# Side-chain changes in a nanobody designed against a Desulfobotulus DUF3303 protein

Target, a DUF3303 domain-containing protein from Desulfobotulus: MQNIEIIRICAFNEASREEAVIKAREVIETCHNGGEGVAIWTSTDQSTDMLILLKRKGDIPIKSYSMEGLQIADYFSRFGWISHSLWQDIAPMEEKTSG

Starting nanobody (VHH): DVQLVESGGGLVQAGGSLRVSCAASGRTDSVTAMGWFRQAPGKEREFVAAIYWNIGITYYADSVKGRFTISRDSAKNTVYLQMNSLKPEDTAVYYCAAGRPLNSRLVPIASSYKYWGQGTQVTVSS

Structure prediction before any mutation:
């Protein structure tokens, strides 16, 4: 069972998203584990939007934000509006096996 | 418990540079941030800089921005403060601190930090 923690940034403008992406890449580079379990996504249809995804361990539903997630959400609020949320995969994509 | 040991203080002329270090040992998994405070004679202890340990986000007091750089070496559990363009008003005892500030408004607050070093003297002559 997979849990993820999402920090969605709706940046003030395109330039702010550009700055946020640069900073997010620096965060991955400075993470103690080389950014393992961290992903950065930019929206292709909303040029102000991006996501920082944190992989969360555990089979039990995650009910609280990680310390890292809180730190990221707080820092990145300088670039725009933040939506901070926790998610669980309940229906894995397994039915299309090649071969 | 966490133990903090500072090193690298000394005497330097104005305009010079100095690097101070703080090595952490013990149960460091209870700490999310490390940083530096300083206290000049007759003044209140003031925030200088801090870094979140796992994600490397840094914070600086306005008075040191652009001159001081905080960094860390995760393998050695050590934080560094590189101090450039030093001024006589930077003269102080520099204290290493470790704690769990939840957000940027708490990062400069001394009570957010449970563990403290003994301090290292930095003296900047004019």

The site was mostly helical, spanning target residues K23 to T30 and M67 to R78, with C31 and H32 in an adjoining loop. The binder initially engaged it mainly through CDR2, using Y52, N54, I55, I57 and Y59. Further contacts came from T32 in CDR1, R72 in the framework and S104 in CDR3.

All structures were computed models of the complex, so every binding outcome is a prediction rather than a measurement. Residues are numbered sequentially along each chain, and all changes were made in the binder. Each variant was built on and compared with the current lead, initially the starting nanobody.

## 1. I55W

The CDR2 change I55W was predicted to diminish binding. I55 had rested against target C31, E68, Q71 and I72, its backbone hydrogen-bonded to T30. The variant could not be placed reliably on the target, possibly because tryptophan fitted that space poorly.

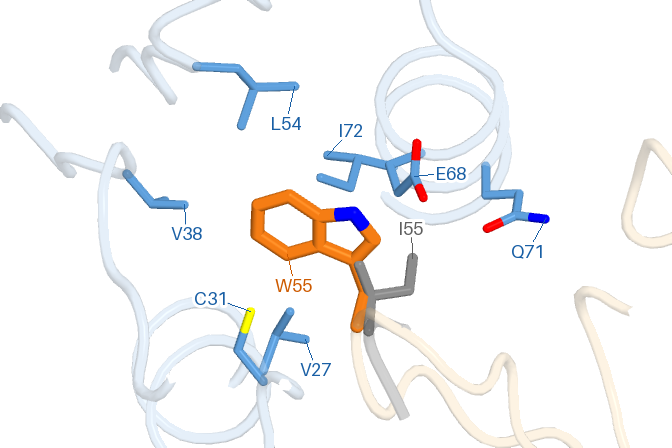
I55W, with the old side chain gray, the new one orange and target residues, including C31, E68, Q71 and I72, blue. Only one of the repeated predictions is pictured each time, with dashes for its possible hydrogen bonds; a bond that most other predictions lack is treated as absent in the text.

## 2. I55H, G56A, L102S

With I55H, G56A and L102S, the nanobody was predicted to bind more weakly. G56 had only grazed target T30, and L102 in CDR3 had no stable contact. No dependable pose emerged, though trading the well-packed I55 for a polar ring was a plausible cause.

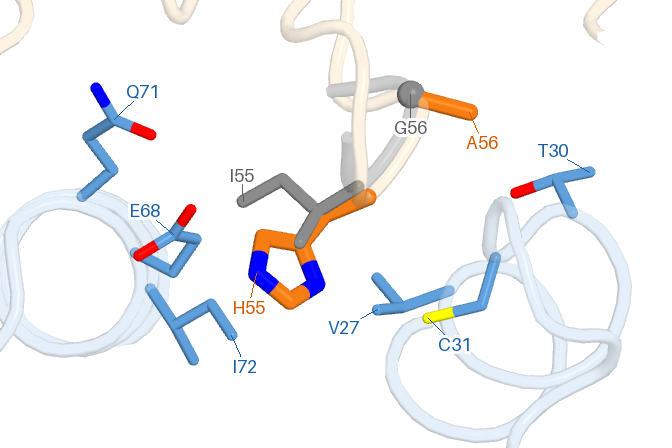
I55H and G56A beside target T30, C31, E68 and Q71.

## 3. I55M, Y59N, S104F

Combining I55M, Y59N and S104F was predicted to diminish binding. All three altered contact residues: besides I55, Y59 had leaned on target Y75, and S104 had hydrogen-bonded to target D74. The variant's placement was uncertain, and the effects could not be separated.

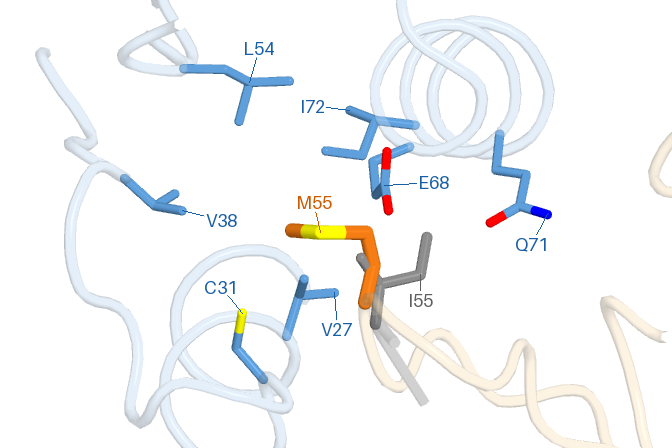
I55M among target V27, C31, E68, Q71 and I72.

## 4. I55L, I57L, Y59P, L102K

The variant carrying I55L, I57L, Y59P and L102K was predicted to bind more weakly. I57 had lain against target V27 and Y75. Leucine keeps isoleucine's hydrophobicity but branches differently, and proline constrains the backbone; without a reliable pose, either explanation remained conjecture.

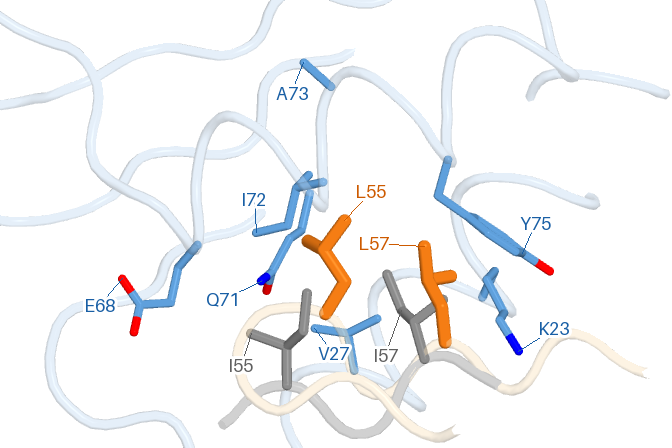
I55L and I57L, overlaid on the earlier pose, near target V27, I72 and Y75.

## 5. V31M

V31M, in CDR1, was predicted to boost binding, and this variant became the current lead. Neither valine nor methionine touched the target consistently, so the contacts did not explain the gain.

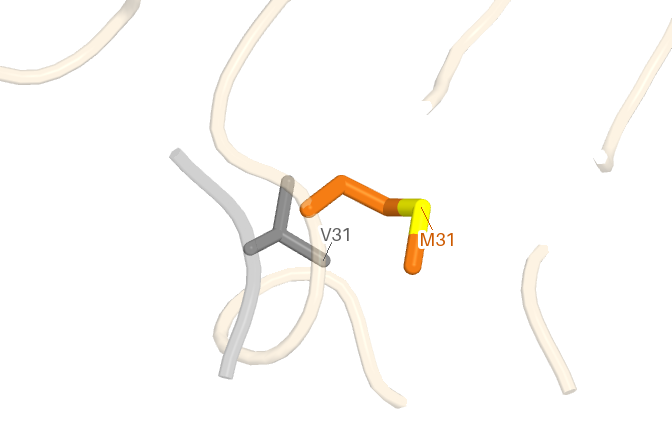
V31M, with no target residue near enough to draw.

## 6. Y52H, N54R, R100F

Together, Y52H, N54R and R100F were predicted to diminish binding sharply. In the current lead, Y52 met target Q71, N54 hydrogen-bonded to target E68, and R100 in CDR3 brushed target M67. Although arginine could in principle pair with the acidic E68, no convincing complex resulted.

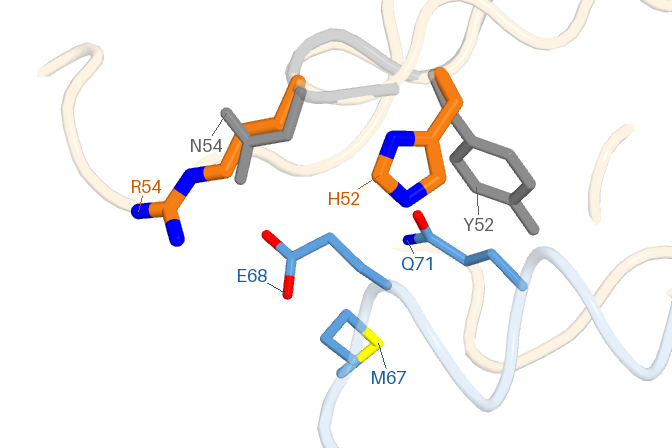
N54R and Y52H, overlaid on the earlier pose, with target M67, E68 and Q71.

## 7. Y52W, G56D, I57L

A nanobody with Y52W, G56D and I57L was predicted to bind more weakly. I57 had fitted against target V27, I72 and Y75, and Y52 against target Q71. Reshaping both while removing a flexible glycine may have disturbed CDR2, but the new contacts could not be established.

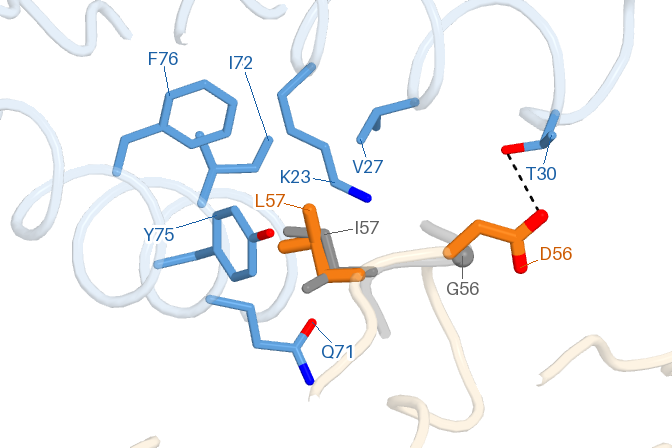
I57L and G56D near target V27, T30, I72 and Y75.

## 8. Y52I, I55L, T58N

The changes Y52I, I55L and T58N were predicted to diminish binding greatly. Y52 and I55 had both pressed on target Q71, whereas T58 only skimmed target Y75. The pose was unresolved, leaving disrupted packing around Q71 as one possibility.

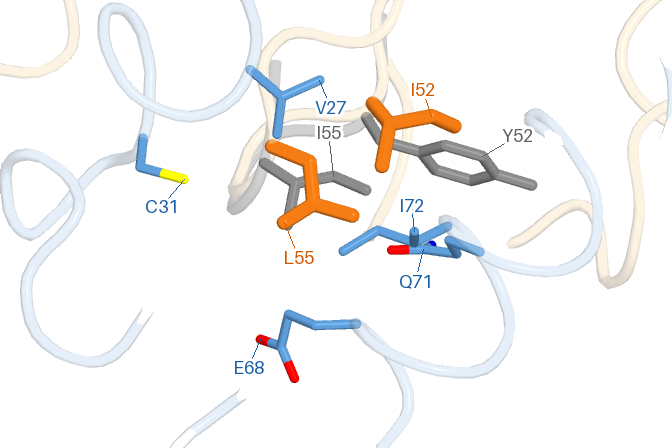
I55L and Y52I with target C31, E68, Q71 and I72.

## 9. N54R, G56Y, S104N

With N54R, G56Y and S104N, the design was predicted to bind far more weakly. The changes replaced hydrogen-bond partners of target E68 and D74 and put a large ring where glycine had approached target T30. The model was too uncertain to show which mattered.

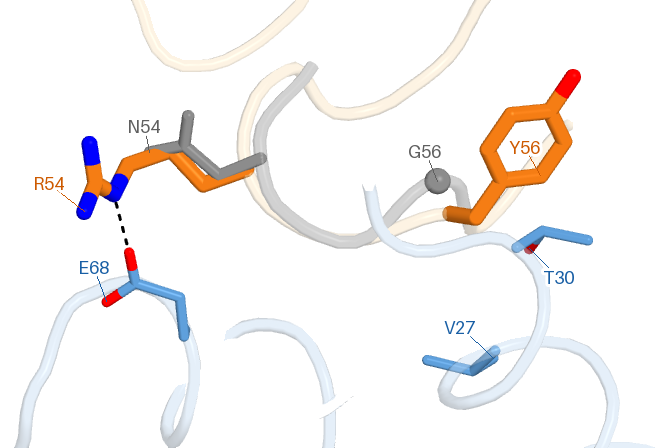
N54R and G56Y beside target V27, T30 and E68.

## 10. R105L

R105L, in CDR3, was predicted to leave binding essentially unchanged and was not kept. Neither side chain held a lasting target contact, which probably made the charge dispensable in this pose.

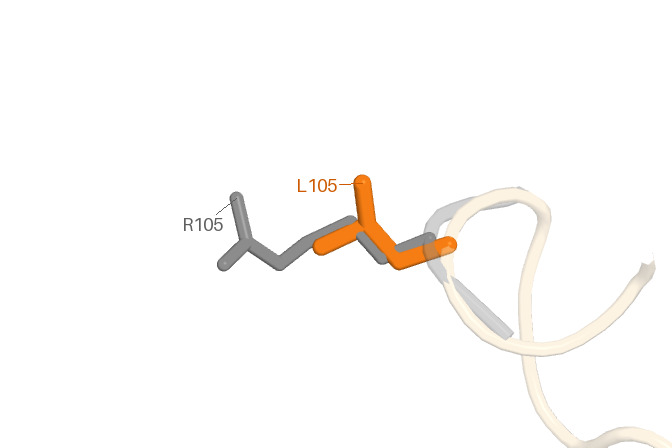
R105L, with no target residue within drawing range.

## 11. Y52L, G56K, I57P, N103S

The combination of Y52L, G56K, I57P and N103S was predicted to diminish binding severely. N103 in CDR3 had made only glancing contact with target D74. Losing the packing of Y52 and I57 seemed a likelier cause, although no trustworthy pose was available to support this.

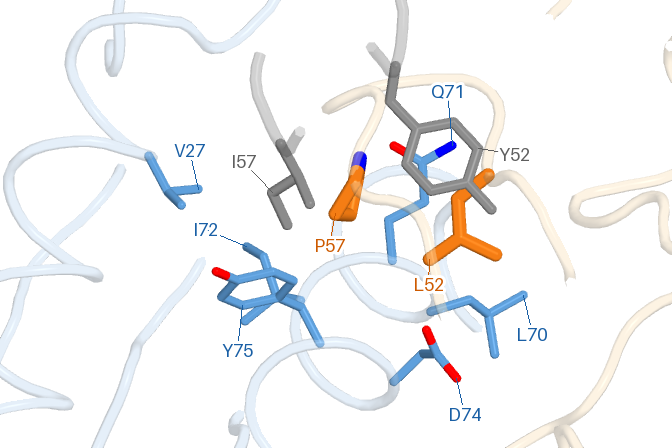
I57P and Y52L near target V27, Q71, I72 and Y75.

## 12. T32H, Y59M, L106Q

The variant with T32H, Y59M and L106Q was predicted to bind more tightly and became the current lead, retaining V31M. Where T32 had only grazed target Q71, binder H32 lay against target M67, L70 and Q71 and made a backbone hydrogen bond to Q71. M59 preserved the contact with target Y75, and position 106 in CDR3 still had no stable partner.

The pose also shifted. Binder Y52 gained packing against target D74 and Y75 and a hydrogen bond to D74, while S104 lost its bonds to that aspartate and I55 its packing on target C31. The histidine's broader contact may have helped, but no change was tested alone.

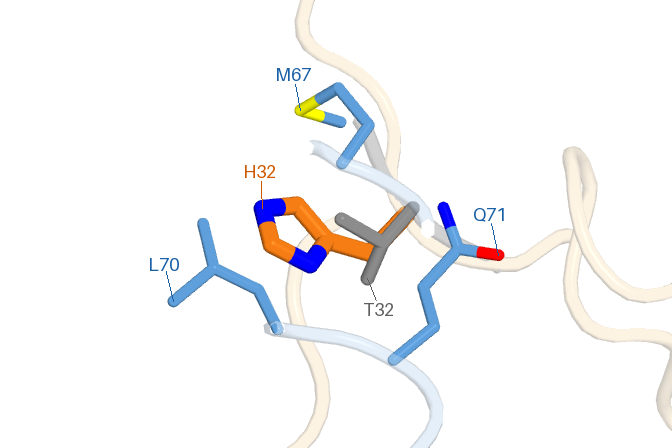
T32H, with the old binder overlaid on the new pose, beside target M67, L70 and Q71.

## 13. M31Y, I57F, M59W, R100F

Introducing M31Y, I57F, M59W and R100F was predicted to diminish binding greatly. F57 kept target V27 and Y75 and also reached K23, E26, T30 and F76. However, W59 gave up target Y75, I55 lost target V27, and Y31 and F100 made little or no contact. Wider coverage by one aromatic ring apparently did not make up for a poorer fit overall.

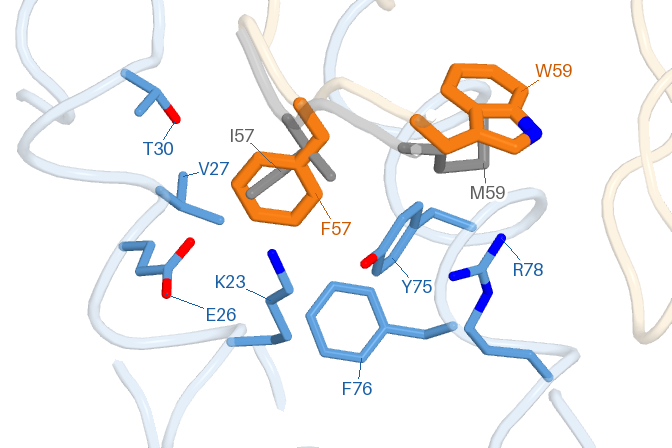
I57F and M59W with target K23, V27, Y75, F76 and R78.

## 14. N54R, G56N, R105T

With N54R, G56N and R105T, the nanobody was predicted to bind much more weakly. R54 formed a salt bridge with target E68, but the backbone hydrogen bonds from binder positions 54 and 55 to target T30, C31 and H32 disappeared. Position 105, which in the current lead reached target F12, S77 and R78, lost those contacts, and target D74 exchanged its bond with Y52 for one with binder H32. The new charge pair seemingly could not offset these losses.

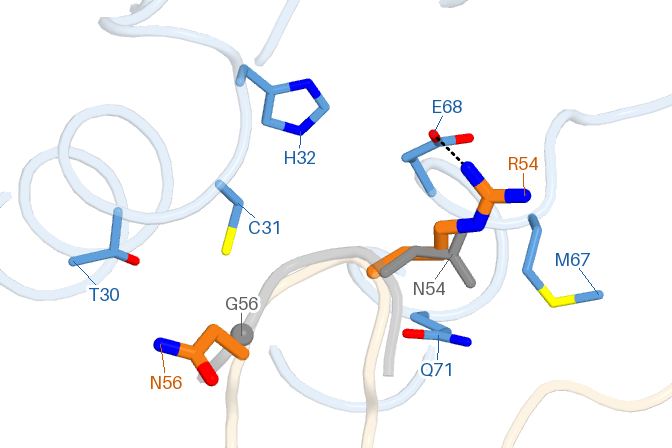
N54R and G56N beside target T30, C31, H32 and E68.

## 15. G56Q

On its own, G56Q was predicted to diminish binding. Glutamine made fuller contact with target T30, yet binder N54 and I55 lost their backbone-to-backbone hydrogen bonds with target H32 and C31. This suggested that glycine let CDR2 lie close along the target loop, consistent with every other replacement tried at 56.

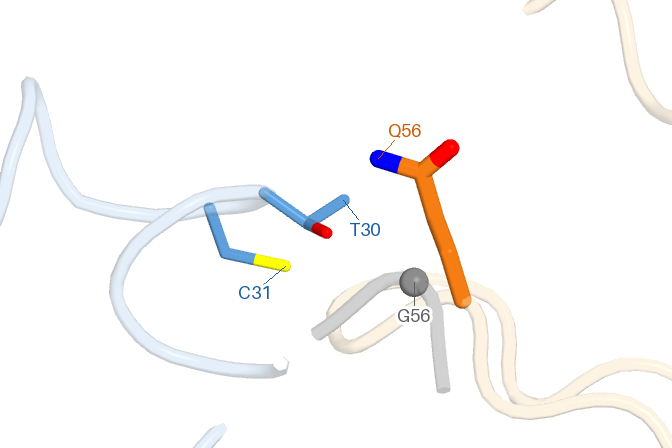
G56Q next to target T30 and C31.

## 16. Y52F, W53F, S104K

The variant bearing Y52F, W53F and S104K was predicted to bind more weakly. F52 still met target Q71 and Y75 but, lacking a hydroxyl, lost the hydrogen bond to D74, which instead engaged binder H32 and R100. Positions 53 and 104 stayed peripheral, while binder H32 lost target M67 and R105 lost target S77. The missing hydroxyl was a plausible contributor, though not an isolated one.

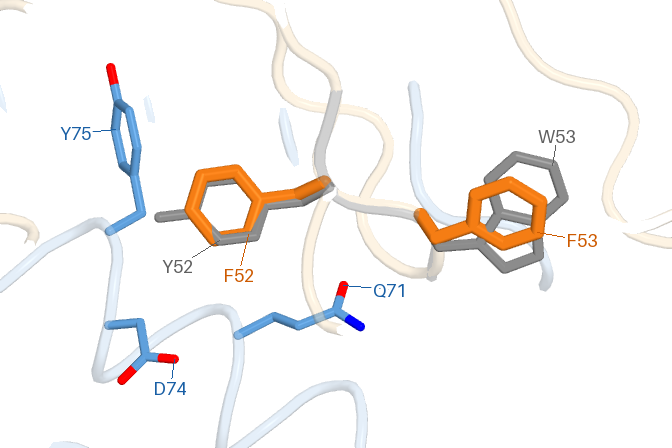
Y52F and W53F with target Q71, D74 and Y75.

## 17. M31Q, Y52R, L102R

M31Q, Y52R and L102R together were predicted to diminish binding steeply. M31 and L102 had been marginal contacts, whereas Y52 sat against target Q71, D74 and Y75. Adding positive charges near the acidic D74 yielded no reliable pose, perhaps because the tyrosine's fit mattered more than charge.

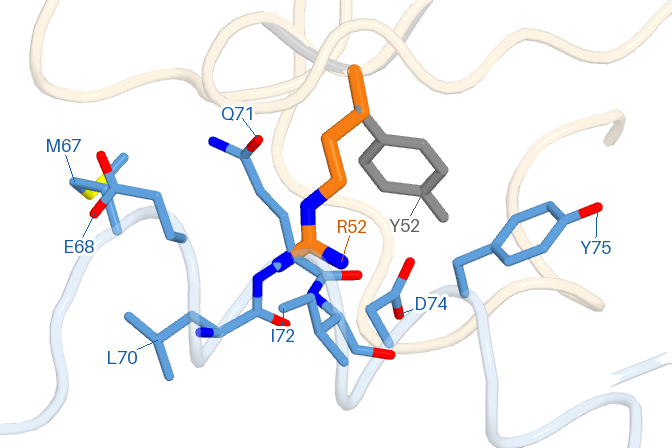
Y52R, overlaid on the earlier pose, near target Q71, D74 and Y75.

## 18. N54H, G99D, V107G, A110E

The changes N54H, G99D, V107G and A110E were predicted to boost binding, and all were kept. H54 retained asparagine's hydrogen bonds with target H32 and Q71 and added packing against M67. In CDR3, D99 and E110 made no stable contact and G107 only brushed target D74. Nevertheless, R100 gained a salt bridge with D74 and L102 settled against target L70, while R105 lost its packing on target F12 and S77 and a bond to the S77 backbone. The gain could have come from the histidine, a rearranged CDR3 or both.

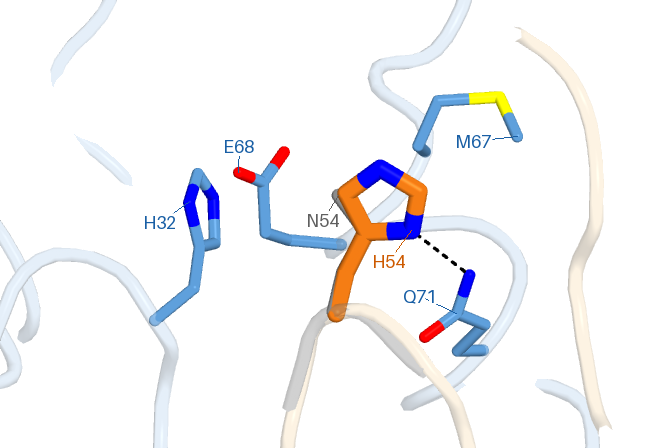
N54H among target H32, M67, E68 and Q71.

## Final design

Variant 18 was the best overall and was predicted to bind far more tightly than the starting nanobody, with moderate confidence in its modeled interface. It carried V31M, T32H, N54H, Y59M, G99D, L106Q, V107G and A110E.

Final sequence: DVQLVESGGGLVQAGGSLRVSCAASGRTDSMHAMGWFRQAPGKEREFVAAIYWHIGITMYADSVKGRFTISRDSAKNTVYLQMNSLKPEDTAVYYCAADRPLNSRQGPIESSYKYWGQGTQVTVSS

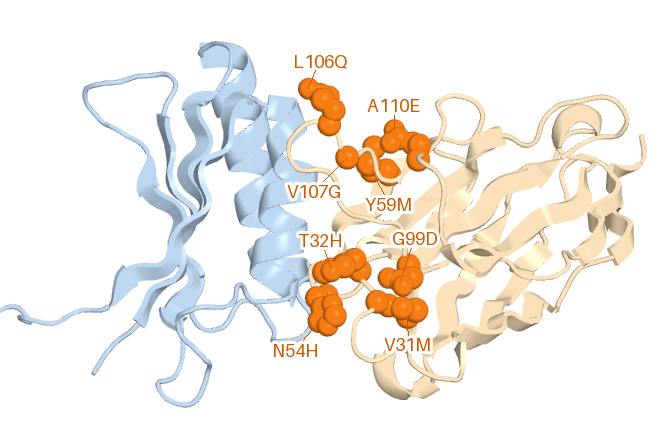
The whole final complex, with the target pale blue, the binder pale orange and side chains that differ from the start as orange spheres.

## What the target wants from a binder

The predictions favored a CDR2 whose backbone hydrogen-bonded to target T30, C31 and H32, with histidine or asparagine at 54, isoleucine at 55 and glycine at 56. Binder I55, I57 and M59 covered the hydrophobic surface of target V27, I72 and Y75, while tyrosine at 52 offered a ring to target Q71 and Y75 and a hydroxyl to D74. Around this core, the favored design placed binder H32 against target M67, L70 and Q71, R100 against target D74, L102 against target L70, and framework R72 at the backbone of target T30.

The predictions argued most directly against tryptophan at 55 and glutamine at 56, each tested alone. Every variant that replaced Y52, I55, G56 or I57, or put arginine at 54, was predicted to bind more weakly, although most carried several changes. Extra bulk or a new salt bridge was not favored when it came with the loss of existing packing or backbone hydrogen bonds.